Designing an antibody against a carboxypeptidase regulatory-like domain

How can an antibody cover a surface that mixes oily and charged chemistry? This site, on a carboxypeptidase regulatory-like domain-containing protein from Bacteroidota, sets aromatic rings and prolines among acidic and polar side chains. A binder must bury nonpolar surface without leaving polar groups short of partners.

Target sequence: MMNKYAVIFLVTLLPLFSCKKIEGEGGRSTIVGKVFMSDKSGNNQGEYFIPDYDVFIIYGEENDIYDEDMKTNFDGSFEFKNLREGTYTIYSYSEVSTNPSGLEPVFKTVTIGKKETVDIGTIEVSK

Starting antibody Fv, heavy and light chains: VH: QVQLQQSGTELVMPGASVKMSCKASGYTFTDAYIHWVKQRPGQGLEWIGSINPGNLDISHNEKFKGKATLTVDESSSTAYMQLSSLTSEDSAVYFCSRTGLLFLAMQYWGQGTSVTVSS VL: DIVLTQSPAILSVSPGERVSFSCRASQNVHQSLHWYQQRTNESPRLIIKYASQRESGIPSRFSGSGSGTDFTLSINSVESEDIADYYCQQSHSDPWTFGGGTKLELK

This is the structural model for those sequences.
Amino acid sequence: MMNKYAVIFLVTLLPLFSCKKIEGEGGRSTIVGKVFMSDKSGNNQGEYFIPDYDVFIIYGEENDIYDEDMKTNFDGSFEFKNLREGTYTIYSYSEVSTNPSGLEPVFKTVTIGKKETVDIGTIEVSK
Amino acid sequence: QVQLQQSGTELVMPGASVKMSCKASGYTFTDAYIHWVKQRPGQGLEWIGSINPGNLDISHNEKFKGKATLTVDESSSTAYMQLSSLTSEDSAVYFCSRTGLLFLAMQYWGQGTSVTVSS
Amino acid sequence: DIVLTQSPAILSVSPGERVSFSCRASQNVHQSLHWYQQRTNESPRLIIKYASQRESGIPSRFSGSGSGTDFTLSINSVESEDIADYYCQQSHSDPWTFGGGTKLELK
């Protein structure tokens, strides 16, 4: 009696986890970088490292949804800590007037090892 | 499973109009754009326009402004495109496709609706 | 409008060969450049998004590179199921535009 129901529950769980990611929290690696704004909108143009700006991380190479987000610090910097080794995709967005969404993502992909801090440089966004 | 199911083949007379459908399933209809793409026989792909079912914003390729009218029915999760004043140049396969609201790659496509404008 | 120029028009290769497809944009499209595969009598299928990101379910033999105006799709070992037309498409600026396509055929 108990085996039939236990097998059903086990089988339904196995298909849900058939595609396993290595990437994610639980490691000791860190990704750092900055976001640089090239503001060419209107009369108030400028170029600067932008504070309080959204940055997103995807664990792996799929980009259907982000896994975590943060805002840049005063100096435009960001930091995603406690990562396992693997490949990560970091993005922020530009504002554009010429497409349906009004936004355009800017991606950087990086592969990191264990116990390291990797500086991916600057994500350059515009408006 | 995201699916876009398009309406069947249309044979129409010059000067008439045709309205085709694209029924979406497997996602929240208002969370994505629906796009329309034209492909004439043996030719490439041409973007017609897009509609956001959530706020009804429409973008058109200027070439198709006045030719194509994009609408949605949220209650049936269905997008529509009407082509007016048909000529032989409108004979093509018309695809609907879906993008996200930020990630604008056309990840999902309908099977296409073939339109033939008879002489 | 942003013109996407694909070259060559036709690629003829043997199975197992590496092949590259070129797409050049008339204006900077940043990373907003996507690649589609279309087999005869089928709908287009997304292969590569945002220049270099392989779509889920696409074999690892496909890769993309480039940014700005020059983009490349590569297949590192062509298989018979890869016979198709390949299109690039930009989503940077309305109207969205497609390249003219490159036909991949086997010798």

Residues are numbered sequentially along each chain, not by an antibody convention. Each mutant is compared with the parent sequence, meaning the best design so far. All structures and binding changes here are computed, not measured.

1. What happens when light Y50V in CDR-L2 is combined with light S91R in CDR-L3? Predicted binding is greatly reduced. In the parent sequence, light Y50 lies against target P105 and F107, while light S91 only grazes target N99. The mutant yields no reliable bound structure, so its contacts are unknown, and neither swap can be singled out.

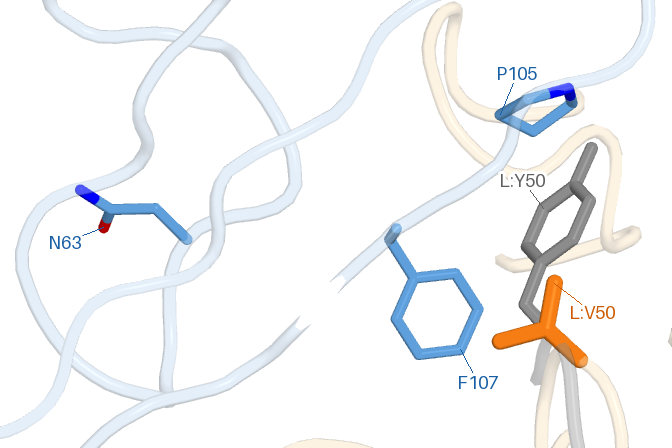
Light Y50V is shown with target N63, P105 and F107, with the old side chain gray, the new one orange and the target's residues blue. Dashes in these pictures mark polar contacts in a single prediction; the discussion ignores those that don't recur across predictions.

2. How does light D94L, in CDR-L3, fare? Predicted affinity rises. The backbone hydrogen bond to target T98 remains, and leucine adds contact with target P100. A nonpolar side chain probably suits that proline ring better than a charged aspartate does. Light K49 and Q53 lose their contacts with target N63, but the swap joins the parent sequence.

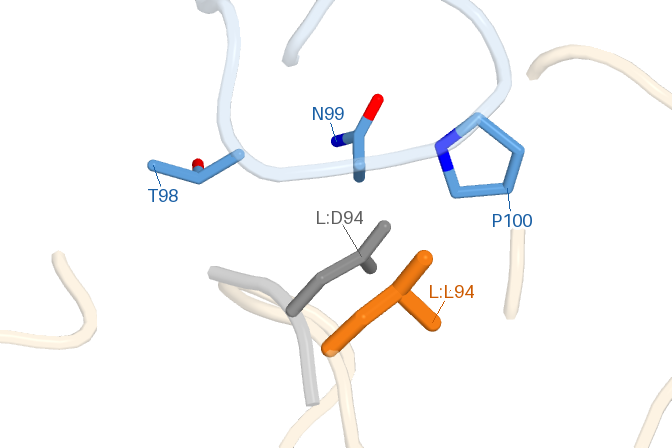
Light D94L is shown with target T98, N99 and P100.

3. What about heavy L101Y in CDR-H3, together with light S93L in CDR-L3? This mutant is expected to be a weaker binder. Heavy position 101 still just brushes target S101, light position 93 still rests against target T98, and light K49 regains contact with target N63. These contacts do not explain the decline, and both swaps are dropped.

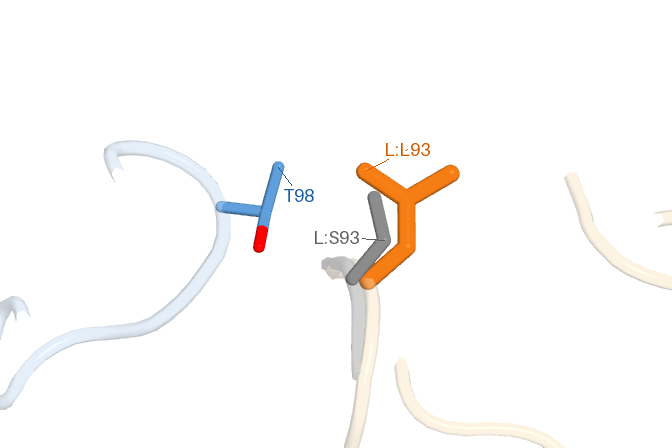
Light S93L is shown with target T98.

4. Does heavy Q107E, in CDR-H3, make a difference? Predicted binding is essentially unchanged. The glutamine has only marginal contact with target D64, and glutamate puts a negative charge near that aspartate. Like charges repel, but water may screen them here. The glutamine stays.

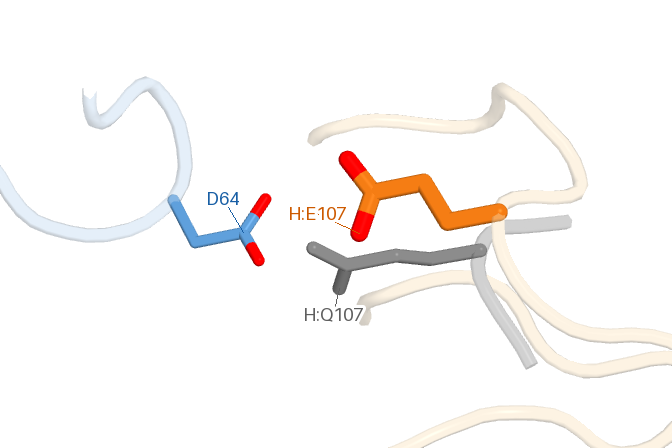
Heavy Q107E is shown with target D64.

5. What does light Y50E do? Computed binding goes down sharply, and the model cannot place the antibody with confidence. Tyrosine offers a broad, flat face to target P105 and F107. Losing that ring is the likely cause, since glutamate has little nonpolar surface to offer in its place.

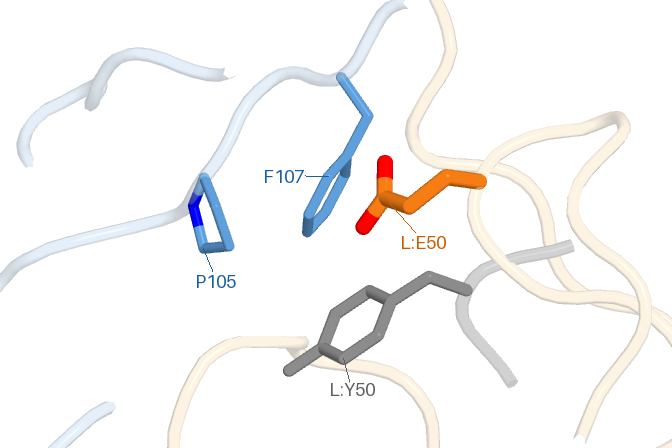
Light Y50E is shown with target P105 and F107.

6. How does the interface respond to heavy L104W in CDR-H3? Predicted binding is much weaker. Leucine touches target N99, whereas tryptophan also reaches target P100 and S101 and hydrogen-bonds to the backbone of target L103. Meanwhile, light Q31 loses its hydrogen bond to the backbone of target F107. The big ring may shift the fit, so extra local contact need not mean a better interface.

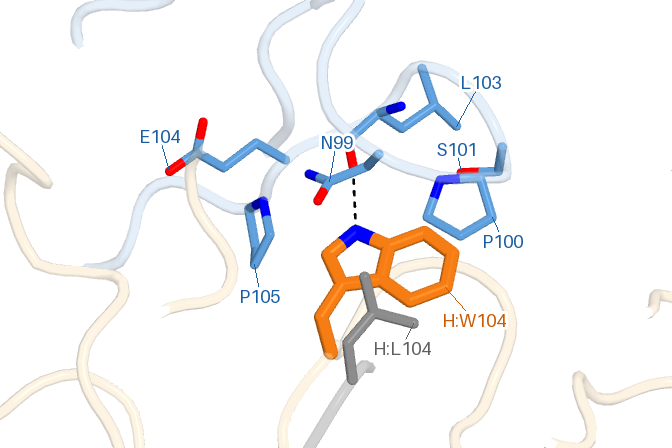
Heavy L104W is shown with target N99, P100, S101, L103, E104 and P105.

7. And light L94Y? Predicted affinity holds about level. Tyrosine keeps both the backbone hydrogen bond to target T98 and the contact with target P100. An aromatic ring and an aliphatic chain seem to cover the proline about equally well, and leucine is retained.

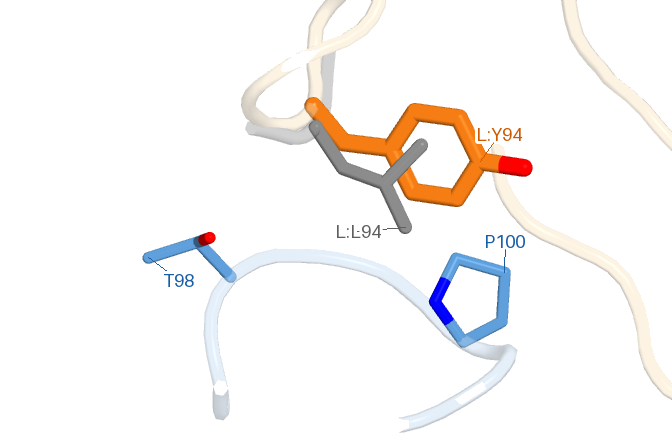
Light L94Y is shown with target T98 and P100.

8. What comes of pairing heavy L102R in CDR-H3 with light Q53L in CDR-L2? Predicted binding is improved. Arginine keeps the contact with target L103 and extends to target Y93, while the new light leucine meets target F107, as glutamine did. Arginine's flat, charged tip can sit well on an aromatic ring, and leucine is a natural neighbor for phenylalanine. Either could account for the gain, and both enter the parent sequence.

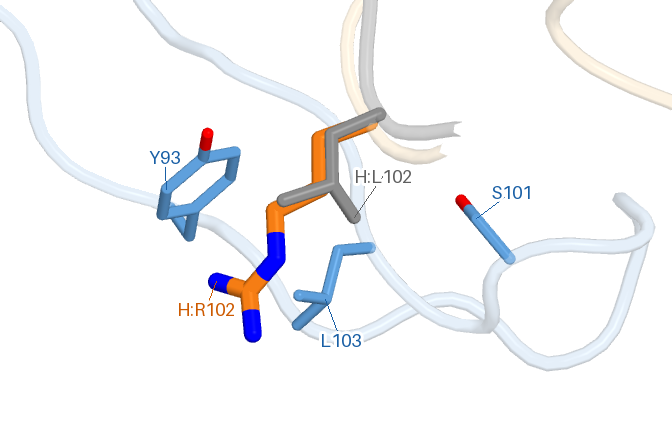
Heavy L102R is shown with target Y93, S101 and L103.

9. Does light S56F, in CDR-L2, change anything? Computed binding stays about the same. Serine has no consistent contact with the target, and phenylalanine reaches target E62. A nonpolar ring probably gains little from a charged loop residue, so this swap is set aside.

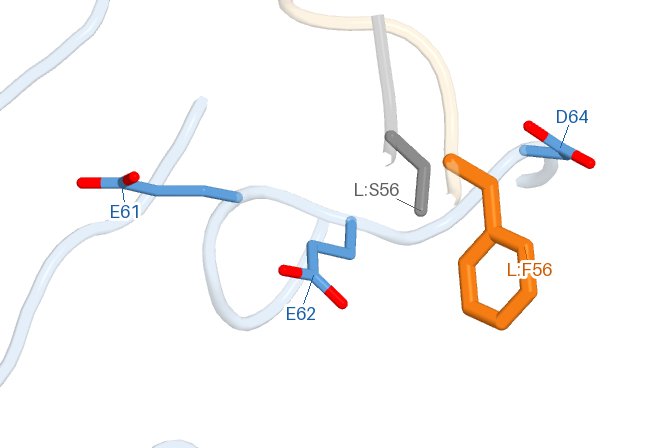
Light S56F is shown with target E61, E62 and D64.

10. What is the effect of heavy Q107H? Predicted binding hardly moves. Glutamine's faint contact with target D64 disappears, and histidine finds no lasting partner. Taken with the glutamate mutant, this suggests the position contributes little. Glutamine remains.

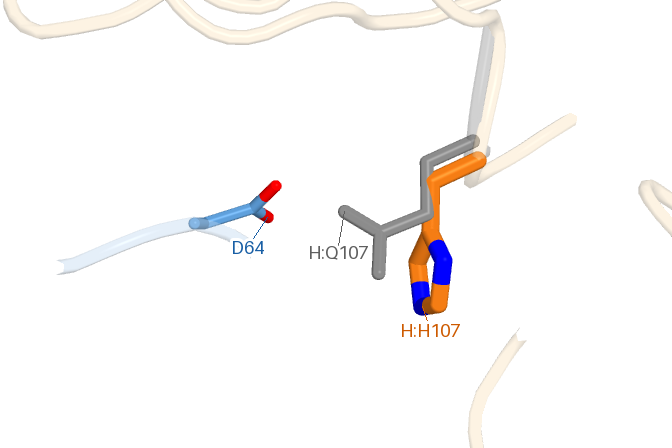
Heavy Q107H is shown with target D64.

11. How does light S93P turn out? Predicted affinity falls. Serine skims target T98, and proline skims both T98 and N99. Heavy Y33 gains contact with target S101, including a hydrogen bond, and light H92 gains contact with target V96, but H92 loses its backbone hydrogen bond to target T98. CDR-L3 may sit best with a small serine here, with proline's rigid ring disturbing its neighbor.

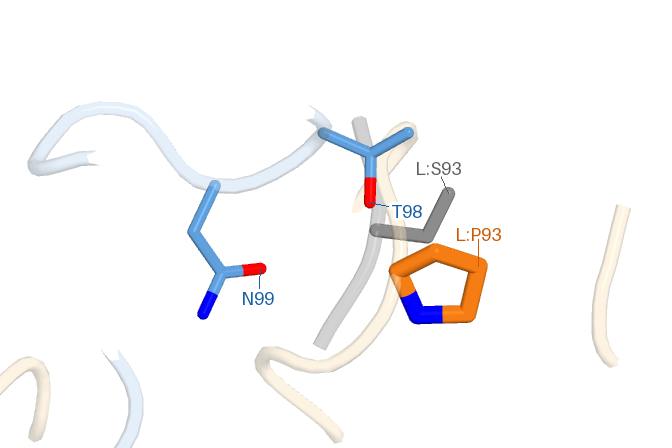
Light S93P is shown with target T98 and N99.

12. What follows from light L53K/L94G? The mutant is expected to be a far weaker binder. Lysine stays against target F107 and adds a hydrogen bond to target T109. Glycine's backbone bonds to target T98 and N99, but no side chain is left to cover target P100. Although heavy Y33 and S50 gain contacts, heavy R102 leaves target L103, heavy L104 leaves target N99, and light H30 loses a hydrogen bond to target E104. The interface appears to rearrange, and either swap could be responsible.

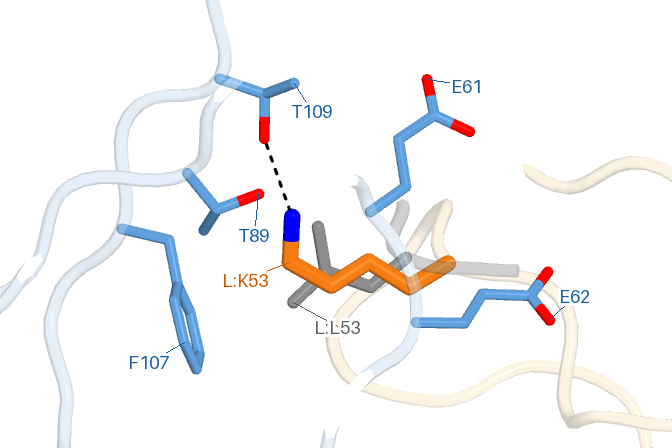
Light L53K is shown with target E61, E62, T89, F107 and T109.

13. Where does light Y50A lead? Predicted binding is drastically reduced, with no dependable model of the complex. Alanine is uncharged, so glutamate's charge alone is unlikely to explain the earlier result at this position. The valine, glutamate and alanine mutants all lack the ring that covers target P105 and F107, which points to that ring as an anchor.

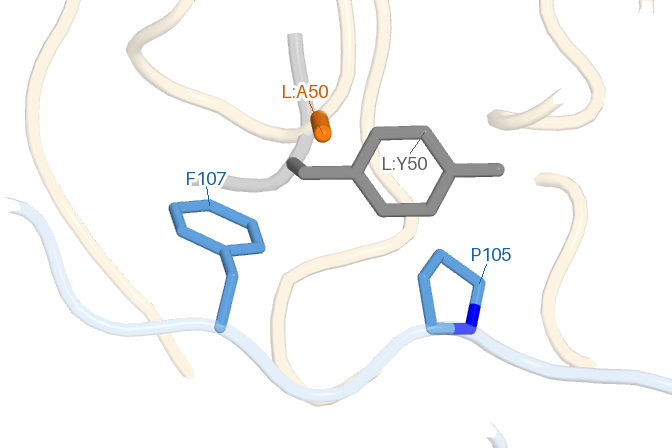
Light Y50A is shown with target P105 and F107.

14. What about heavy L104P? Computed binding goes down steeply. Leucine's contact with target N99 vanishes, proline makes no stable contact of its own, and neighboring heavy F103 comes away from target P105. Since tryptophan also fares badly, this position seems to need leucine's moderate size and an undistorted loop.

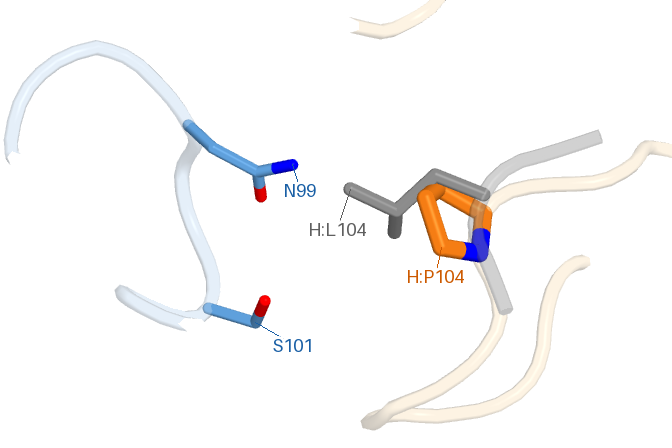
Heavy L104P is shown with target N99 and S101.

15. How does the framework swap light K49Y perform? Predicted binding is weaker. Lysine has no persistent target contact in this parent sequence, and tyrosine only brushes target N63 and D64. The contacts leave the result unexplained, though removing a positive charge near an acidic loop may play a part.

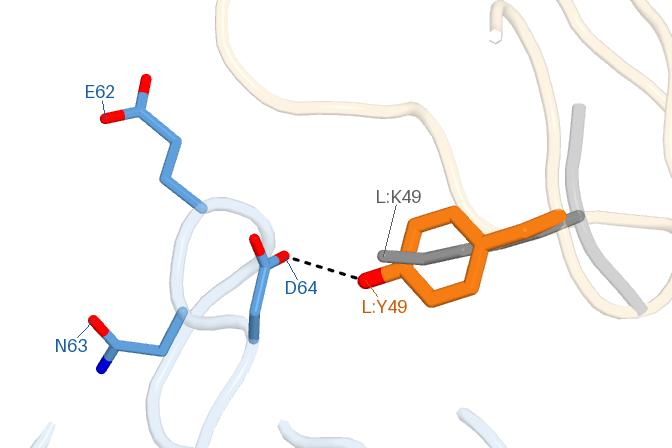
Light K49Y is shown with target E62, N63 and D64.

16. What does light W96F, in CDR-L3, do? Predicted binding is stronger, and the swap is carried forward. Both rings lie against target P100, so no new contact explains the gain. The smaller phenylalanine may simply fit beside the proline with less crowding.

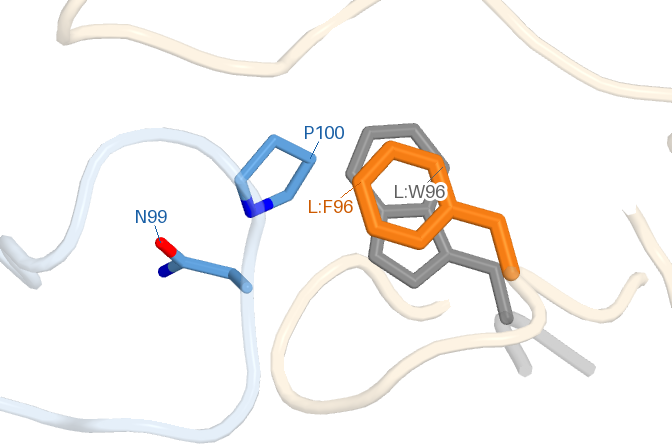
Light W96F is shown with target N99 and P100.

17. What happens with light S93P/L94G? Predicted affinity falls a long way. Proline again grazes target T98 and N99, while glycine keeps the backbone bond to T98 but gives up target P100. Light H92 loses its backbone bond to target T98, and light H30 its bond to target E104. New contacts with target S101, E62 and V96 do not compensate. Proline alone costs less, albeit in an earlier parent sequence, which suggests that losing the leucine adds to the harm.

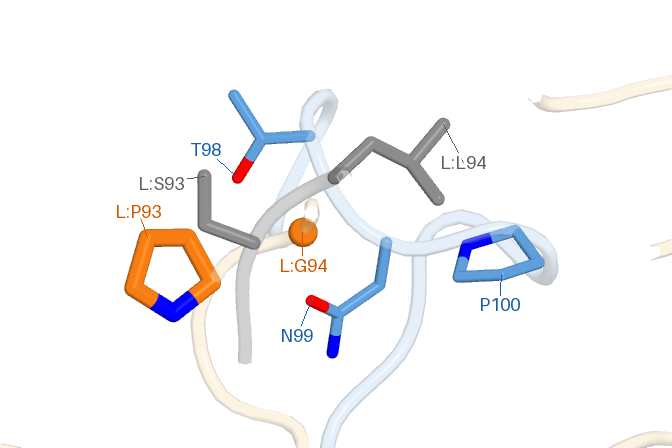
Light S93P/L94G is shown with target T98, N99 and P100.

The best design overall is mutant 16, carrying heavy L102R and light Q53L/D94L/W96F. Its predicted binding is far stronger than that of the starting antibody, and its interface is modelled with confidence.

Final sequence: VH: QVQLQQSGTELVMPGASVKMSCKASGYTFTDAYIHWVKQRPGQGLEWIGSINPGNLDISHNEKFKGKATLTVDESSSTAYMQLSSLTSEDSAVYFCSRTGLRFLAMQYWGQGTSVTVSS VL: DIVLTQSPAILSVSPGERVSFSCRASQNVHQSLHWYQQRTNESPRLIIKYASLRESGIPSRFSGSGSGTDFTLSINSVESEDIADYYCQQSHSLPFTFGGGTKLELK

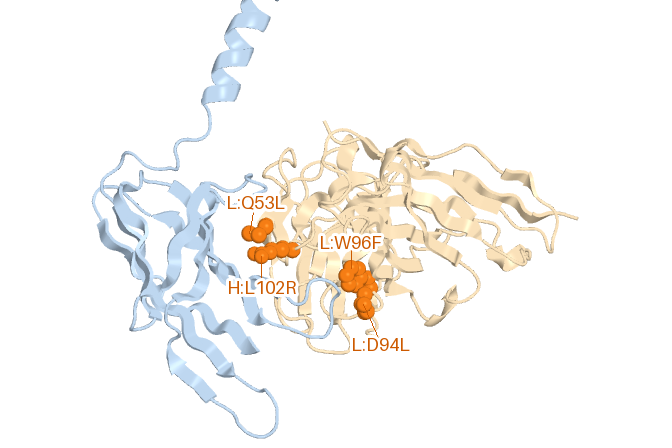
The whole final complex is shown with the target pale blue, the binder pale orange and the side chains that differ from the start as orange spheres.

So what does this target want from a binder? The predictions favor aromatic cover for target P105 and F107, supplied by light Y50 and heavy F103. Around target P100, they favor leucine or tyrosine at light 94 and phenylalanine over tryptophan at light 96, with heavy Y33 alongside. Heavy R102, against target Y93 and L103, and light L53, against target T89 and F107, are favored as a pair.

Polar groups complete the modelled fit. The backbones of light H92 and L94 bond to target T98, light Q31 bonds to the backbone of target F107, and light H30, S32 and H92 bond to target E104. In the final model, light K49 and R54 form salt bridges with target D64 and E61, respectively.

The predictions argue against removing the ring at light 50, putting tryptophan or proline at heavy 104, placing proline at light 93, or trading light K49 for tyrosine. Glycine at light 94 is also suspect, though it appears only alongside other swaps. The swaps tried at heavy 107 and light 56 make little difference. Overall, the predictions favor well-fitted nonpolar side chains that leave the surrounding hydrogen bonds in place.